# Side-chain edits in a nanobody against a secretion system sorting domain

The target is a bacterial secretion system C-terminal sorting domain-containing protein.

Target sequence: MEKIYDALLAGDPSDAVVASEYILGSAYPNPFNPETSLTLALPQTARADVIVYNAMGRQVAVLNQGILPAGQHNLVFNGSNLSSGVYFVTAQIAGQTSQVQKIVLMK

Starting nanobody, numbered sequentially along the chain: QVQLVETGGGSVQAGDSLTLSCAASERLPRITLLGWYRQVPGKEREPVAALLLALDDTNYADSVEGRFTISRDNAKNTMYLRMSSLKPEDTAVYYCAAKRLGRPEGGSEYWGQGTQVTVSS

Predicted structure:
């Protein structure tokens, strides 16, 4: 499971890497054509922004933006209108270290 | 105000190599992606190379794959683009960028002013 580390953390040495209690599951299938799903498990209600970027950092989709209740959430990414290639799914949960994973669209 | 400054551009002949450098004036907070872009007059700026920091993952435009290499030196706040086997089609203004992805309110993007690369036949 790959974790995102903020290379330029806010400079607070008490910001040890917190093992996130939220889990963004690996996209399945991967590689995918044209659709893949991710499960987001939230231990408590929180703002969760889940955004997909292409390999060069351009935003191509928003899978969630805003508050989600505690529990498991299924997020679906459909690449029908996108080119084959590498995409990155980012998850930003309020007060938590961001997570990132690589997915591959193979049409 | 944080600034990115590109250096290393110039005029070369086809087949030559150049290395571009991009230095930040100070550490950039929470950057997730480093990139190089280029622009030919009259065309839109196009991506050339990208490095996703958390995964150490590099991606390249098809036209430069195998010839260009993006890298970084965190101790110097500097990223690089090593360009080999240059072609006249690589002639452009090259820009470096540092981006914070995953921010819904419009993430921070820092751009350099550009450096000219000219490749003669």
């Amino acid at each position: 499971m790959e974790k995102i580390y903020d290379a330029l953390l806010a400079g607070d040495p008490s910001d040890a890497v917190v093992a996130s209690e939220y889990i963004l599951g690996s996209a399945y299938p991967n590689p995918f054509n044209p659709e893949t799903s991710l499960t987001l498990a939230l231990p408590q209600t929180a703002r969760a922004d889940v955004i997909v970027y292409n390999a060069m950092g351009r935003q191509v989709a928003v899978l969630n933006q805003g508050i989600l209740p505690a529990g498991q959430h299924n997020l679906v990414f459909n690449g029908s209108n996108l080119s084959s290639g590498v995409y990155f799914v980012t998850a930003q949960i309020a007060g938590q270290t961001s997570q990132v994973q690589k997915i591959v669209l193979m049409k | 105000q944080v600034q990115l400054v590109e250096t290393g551009g110039g005029s070369v002949q086809a087949g030559d190599s150049l290395t571009l450098s991009c230095a930040a004036s100070e550490r950039l907070p929470r950057i997730t992606l480093l990139g190089w872009y280029r622009q030919v007059p009259g065309k839109e700026r196009e991506p050339v190379a990208a490095l996703l920091l958390a995964l150490d993952d590099t991606n390249y435009a098809d036209s430069v794959e195998g010839r260009f290499t993006i890298s970084r030196d965190n101790a110097k706040n500097t990223m690089y683009l090593r360009m080999s086997s240059l072609k006249p089609e690589d002639t452009a203004v090259y820009y470096c960028a540092a981006k914070r992805l995953g921010r819904p309110e419009g993430g921070s993007e820092y751009w350099g002013q550009g450096t000219q690369v000219t490749v003669s036949s």

All structures and outcomes described here are computed, not measured, with each predicted complex judged at its binding interface.

1. The first candidate carries Leu28Lys/Arg30Lys/Gly102Ser. In the binder's CDR1, Leu28 has no consistent contact and Arg30 grazes target Leu8, while in CDR3 the Gly102 backbone hydrogen-bonds to target Tyr53. The combination is computed to be unfavorable, leaving the starting design as the current lead. No reliable binding arrangement emerges. Serine may restrict a backbone shape that glycine allows, but its effect cannot be separated from that of the lysines.

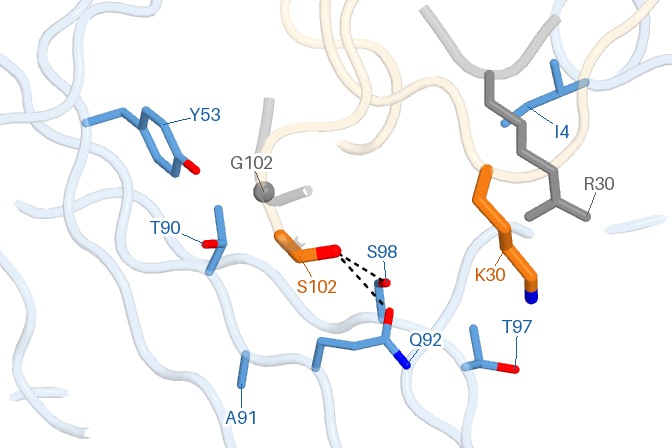
Arg30Lys/Gly102Ser near target Ile4, Tyr53 and Gln92, with old side chains in gray, new ones in orange and target residues in blue. Here and below, any dashes link polar atoms that lie close in one sampled model; only those that persist from model to model count as bonds in the text.

2. Leu101Val shortens a CDR3 side chain that rests against target Tyr53 and Gly57. The result is a much poorer predicted binder, which cannot be placed on the target with confidence. Valine is also hydrophobic, so the site probably depends on the reach and shape of leucine.

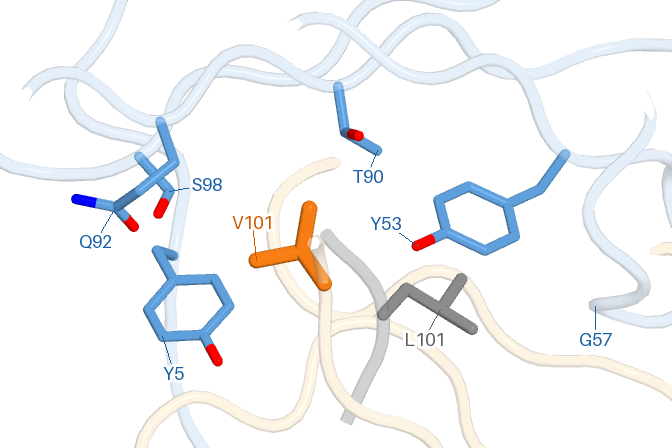
Leu101Val with target Tyr53, Gly57, Thr90 and Gln92.

3. Pro29Ser replaces a CDR1 proline that has no lasting contact with the target. The modelled interface is about as good as before, and the edit is not kept. The binder shifts, bringing Ser29 against target Asp12 and its Glu105 into a salt bridge with target Arg47. These added contacts do not explain the absence of a gain.

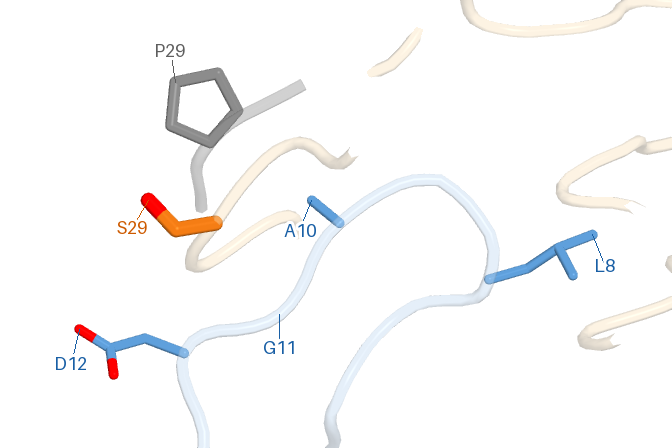
Pro29Ser beside target Leu8, Ala10, Gly11 and Asp12.

4. Leu33Ile/Asp57Ser alters CDR1 Leu33, which lies against target Gly57, and CDR2 Asp57, which forms a salt bridge with target Lys102. The pair is computed to be strongly unfavorable and yields no dependable complex. Serine cannot supply the charge that pairs with lysine, a plausible cost, although isoleucine's different branching may also contribute.

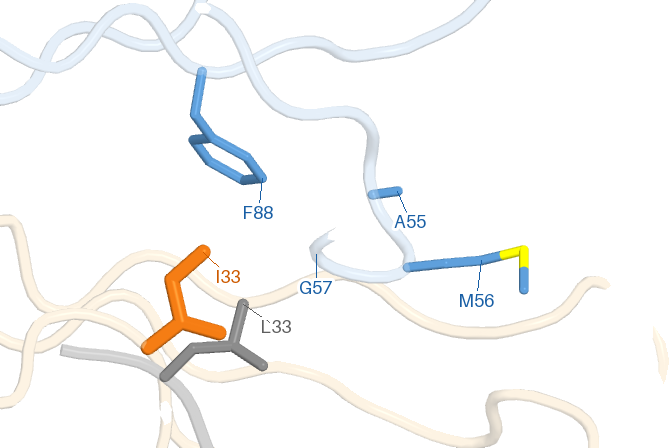
Leu33Ile near target Ala55, Met56, Gly57 and Phe88.

5. In Leu28Phe/Thr32Asp/Leu55Asn, the original Leu28 has no regular partner, Thr32 in CDR1 brushes target Ile4, and Leu55 in CDR2 sits against target Val100 and Gln101. This candidate is a poorer predicted binder, and its placement is uncertain. Putting charged or polar groups beside nonpolar target side chains may be costly, though no single edit can be blamed.

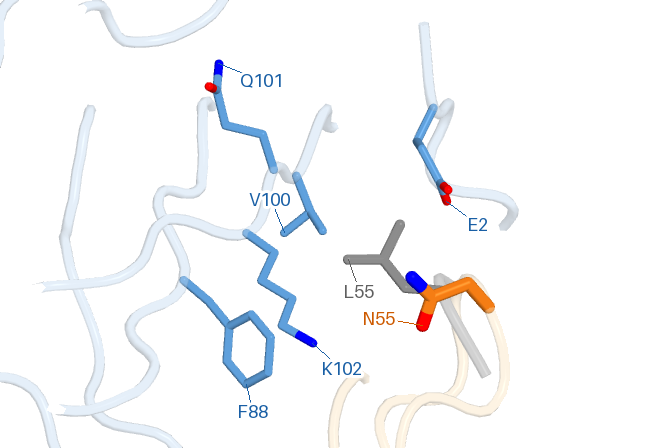
Leu55Asn, overlaid on the earlier design's pose, with target Phe88, Val100 and Gln101.

6. Ala50Phe/Leu101Arg enlarges a CDR2 alanine that touches target Met56 and puts a charge where binder Leu101 meets target Tyr53 and Gly57. The modelled interface deteriorates sharply, with no convincing pose remaining. Phenylalanine could crowd the methionine, arginine could be hard to bury, or both.

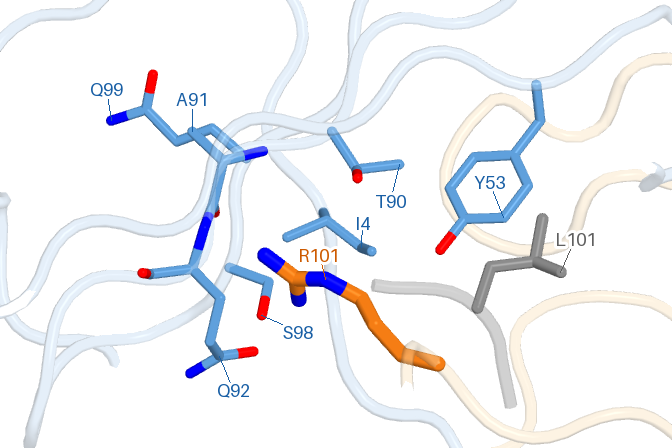
Leu101Arg, superimposed on the earlier design's pose, with target Tyr53, Thr90 and Gln92.

7. Arg30Tyr/Leu101Ile replaces the arginine that skims target Leu8 and the leucine that leans on target Tyr53 and Gly57. The edits are computed to be unfavorable, and the binding geometry is unresolved. Isoleucine matches leucine in size but, like valine, branches next to the backbone, which may suit this site poorly. A cost from the tyrosine cannot be excluded.

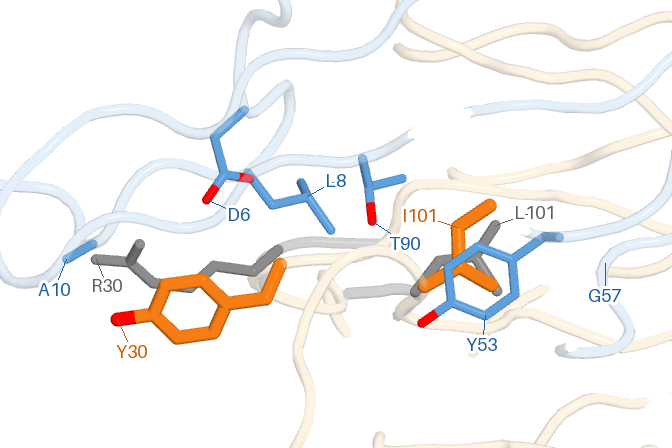
Arg30Tyr/Leu101Ile, overlaid on the earlier design's pose, with target Leu8, Tyr53 and Gly57.

8. Thr32Leu exchanges a small polar CDR1 residue, in marginal contact with target Ile4, for a larger aliphatic one. The candidate is a better predicted binder and becomes the current lead. Leu32 lightly touches target Thr90 and Val100, and binder Pro104 gains contact with target Val62, while binder Leu33 and Leu101 lose their packing against target Gly57. Leucine may suit this partly nonpolar surface, but such faint contacts explain the gain only in part.

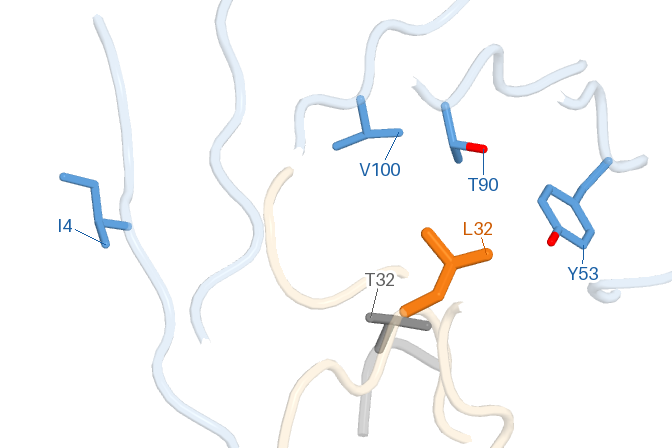
Thr32Leu among target Ile4, Tyr53, Thr90 and Val100.

9. Leu55Gln introduces an amide where, in the current lead, the CDR2 leucine nestles against target Phe88, Val100, Gln101 and Lys102. This edit alone is computed to be highly unfavorable, and no trustworthy complex results. Leucine probably covers a hydrophobic patch where glutamine would give up water without finding compensating hydrogen bonds.

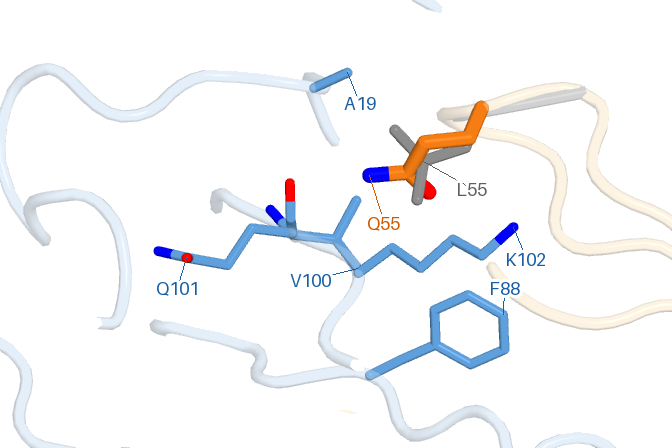
Leu55Gln, superimposed on the earlier design's pose, with target Phe88, Val100, Gln101 and Lys102.

10. Leu33Val/Leu52Trp changes Leu33, now only grazing target Met56 and Gly57, and CDR2 Leu52, which contacts target Phe88 and Val100. The modelled interface improves greatly, and both edits join Leu32 in the current lead. In a shifted pose, Trp52 retains the leucine's partners, reaches target Tyr53 and Gly57, and hydrogen-bonds to the backbone of target Ala55. Val33 has no persistent contact. The indole, offering both a broad nonpolar face and a hydrogen-bond donor, is a plausible explanation, although neither edit is tested alone.

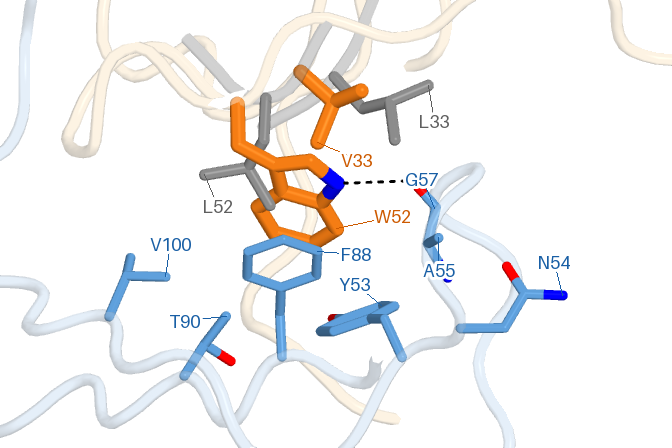
Leu33Val/Leu52Trp with target Tyr53, Ala55, Gly57, Phe88 and Val100.

11. Pro29Arg/Ile31Val/Leu55Ile affects the unengaged Pro29, CDR1 Ile31 at the fringe of target Ile4 and Tyr5, and Leu55 on target Phe88 and Val100 through Lys102. A poorer predicted binder results. Arg29 meets target Asp6 and binder Asn59 gains target Phe88, but Val31 is disengaged and binder Leu32 loses target Thr90. Of the leucine's partners, Ile55 keeps only Phe88, suggesting that shape matters here as well as hydrophobicity, though the accompanying edits blur the comparison.

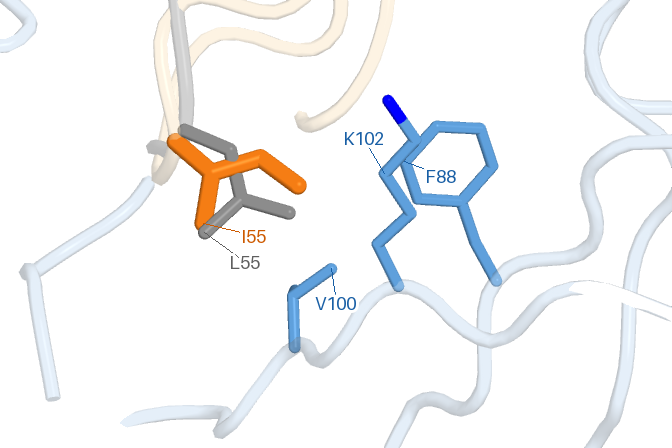
Leu55Ile with target Phe88, Val100 and Lys102, the previous binder overlaid on the new pose.

12. Gly106Arg/Gly107Asp/Glu109Ile rewrites three CDR3 positions, none in sustained contact with the target. The set is computed to be favorable and passes into the current lead. The pose adjusts and Asp107 hydrogen-bonds to target Tyr53, while Arg106 and Ile109 remain unengaged. Binder Lys99 and Glu105 gain hydrogen bonds to the target's Met56 backbone and Gln65, respectively, and binder Leu101 regains target Gly57. In exchange, binder Leu32, Trp52 and Pro104 release target Thr90, Gly57 and Asp49, respectively. Replacing the glycines may settle the loop into a shape suited to these polar contacts, but the gain belongs to the whole set.

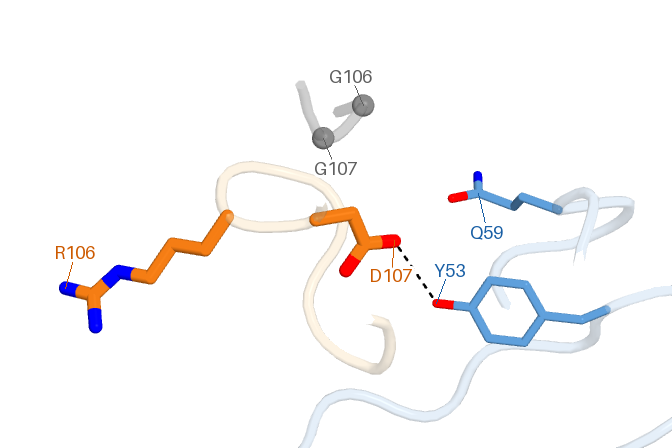
Gly106Arg/Gly107Asp with target Tyr53 and Gln59.

13. Asp57Ile removes the charge from a CDR2 residue that touches target Phe88 and forms a salt bridge with target Lys102. The modelled interface deteriorates. Ile57 touches both residues, but the bridge is gone. Elsewhere, binder Arg30 hydrogen-bonds to target Ser98 and binder Leu32 meets target Tyr53 and Thr90, whereas binder Ala54, Lys99 and Leu101 lose target Val100, Met56 and Tyr53, respectively. Nonpolar contact apparently cannot replace the charge pair, in keeping with the serine in candidate 4.

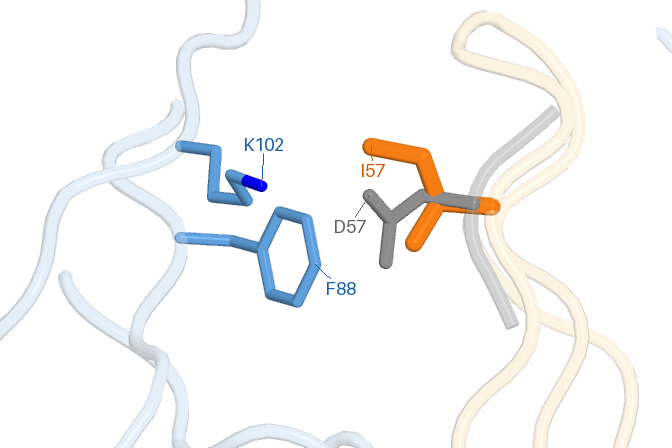
Asp57Ile beside target Phe88 and Lys102.

14. Leu28Phe/Leu32Phe/Asn59Val replaces Leu28, now brushing target Leu8, Leu9 and Gly11; Leu32, against target Ser98; and CDR2 Asn59, against target Ala55 and Phe88. The candidate is a far poorer predicted binder. As the nanobody repositions, Phe28 disengages, Phe32 meets target Tyr53 and Thr90, and Val59 retains only target Ala55. Binder Trp52 gains packing with target Ala55 and Gly57, while binder Leu101 loses the latter. The aromatic rings may force a less suitable pose, but the contacts do not account for so large a decline.

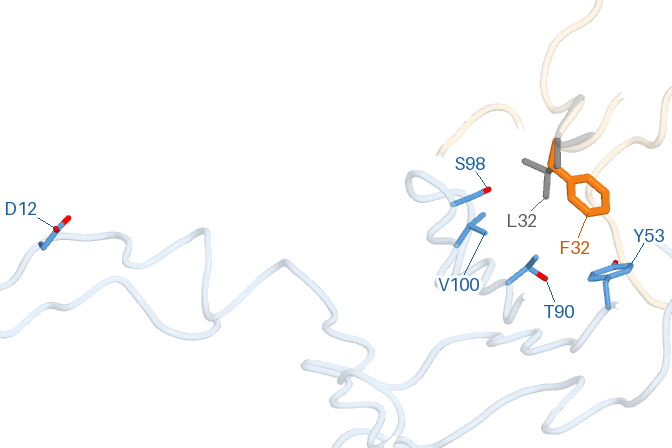
Leu32Phe among target Tyr53, Thr90, Ser98 and Val100.

15. Leu28Tyr/Leu32Tyr/Gly102Arg changes the same two leucines, near target Leu8 and Ser98 respectively, and the glycine whose backbone bonds to target Tyr53. The combination is computed to be unfavorable. In the altered pose neither tyrosine holds a contact, and Arg102 only skims target Asp49 and Gln92. Binder Leu101 leaves target Gly57, and binder Arg103 loses both its contact with target Arg47 and its salt bridge to target Asp49. As in candidate 1, a side chain at position 102 may disturb CDR3, though this is not tested in isolation.

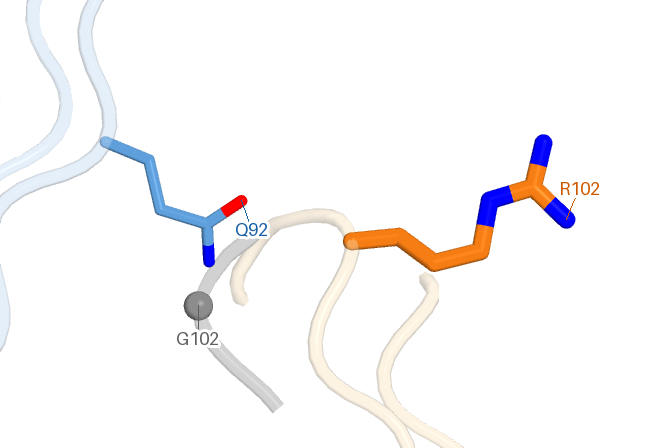
Gly102Arg near target Gln92, the previous binder overlaid on the new pose.

16. Pro29Met/Ile31Val/Leu101Val edits two CDR1 residues that lightly touch target Gly11, along with the leucine lying on target Tyr53 and Gly57. The modelled interface deteriorates, so the current lead stands. Met29 and Val31 graze target Ala7 and Leu9, respectively, and Val101 contacts target Gln92 instead. Binder Leu32 and Trp52 gain packing, but CDR3 loses the bonds from Lys99, Gly102 and Arg103 to target Met56, Tyr53 and Asp49. Together with candidate 2, this suggests that Leu101 helps position the surrounding loop.

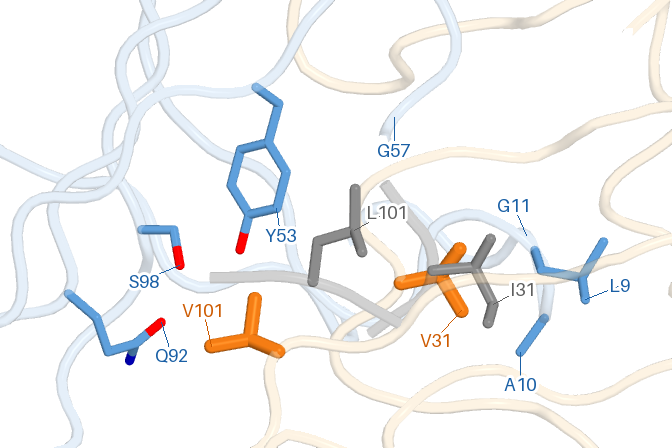
Ile31Val/Leu101Val with target Leu9, Gly11, Tyr53, Gly57 and Gln92.

The best design overall is candidate 12, which accumulates Thr32Leu/Leu33Val/Leu52Trp/Gly106Arg/Gly107Asp/Glu109Ile. It is a far better predicted binder than the starting nanobody, and its interface is modelled with confidence.

Final sequence: QVQLVETGGGSVQAGDSLTLSCAASERLPRILVLGWYRQVPGKEREPVAALWLALDDTNYADSVEGRFTISRDNAKNTMYLRMSSLKPEDTAVYYCAAKRLGRPERDSIYWGQGTQVTVSS

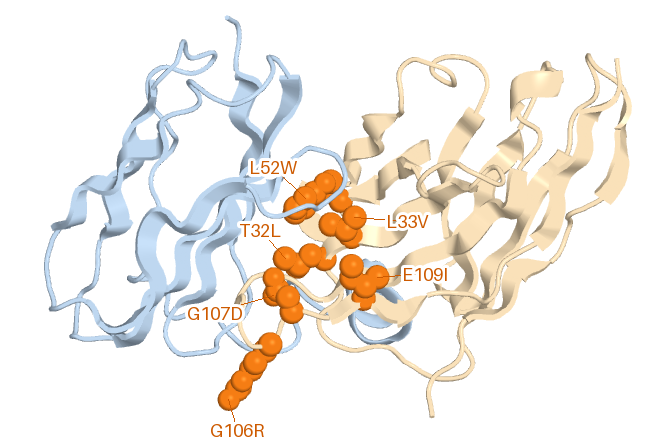
The whole final complex, with the target in pale blue, the binder in pale orange and side chains that differ from the start as orange spheres.

Against this target, the predictions favor a CDR2 that covers the hydrophobic surface around target Phe88 and Val100. Tryptophan at binder position 52, introduced with Val33, provides breadth and a hydrogen bond to the target backbone. Leucine at 55 extends the nonpolar cover, and aspartate at 57 pairs with target Lys102. Nearby, binder Pro47 and Ala50 rest against target Met56, whose backbone bonds to binder Tyr37 and Lys99.

In CDR3, the predictions favor leucine at 101 and, less certainly, glycine at 102 and aspartate at 107, all engaging target Tyr53. Binder Arg103 and Glu105 complement the charges of target Asp49 and Arg47. In CDR1, leucine is preferred to threonine at 32.

The edits most clearly disfavored are those to glutamine at binder position 55, isoleucine at 57 and valine at 101. Evidence from combined edits also cautions against asparagine or isoleucine at 55, serine at 57, isoleucine or arginine at 101, aromatic or acidic residues at 32, bulk at 50, and replacing Leu28 or Gly102.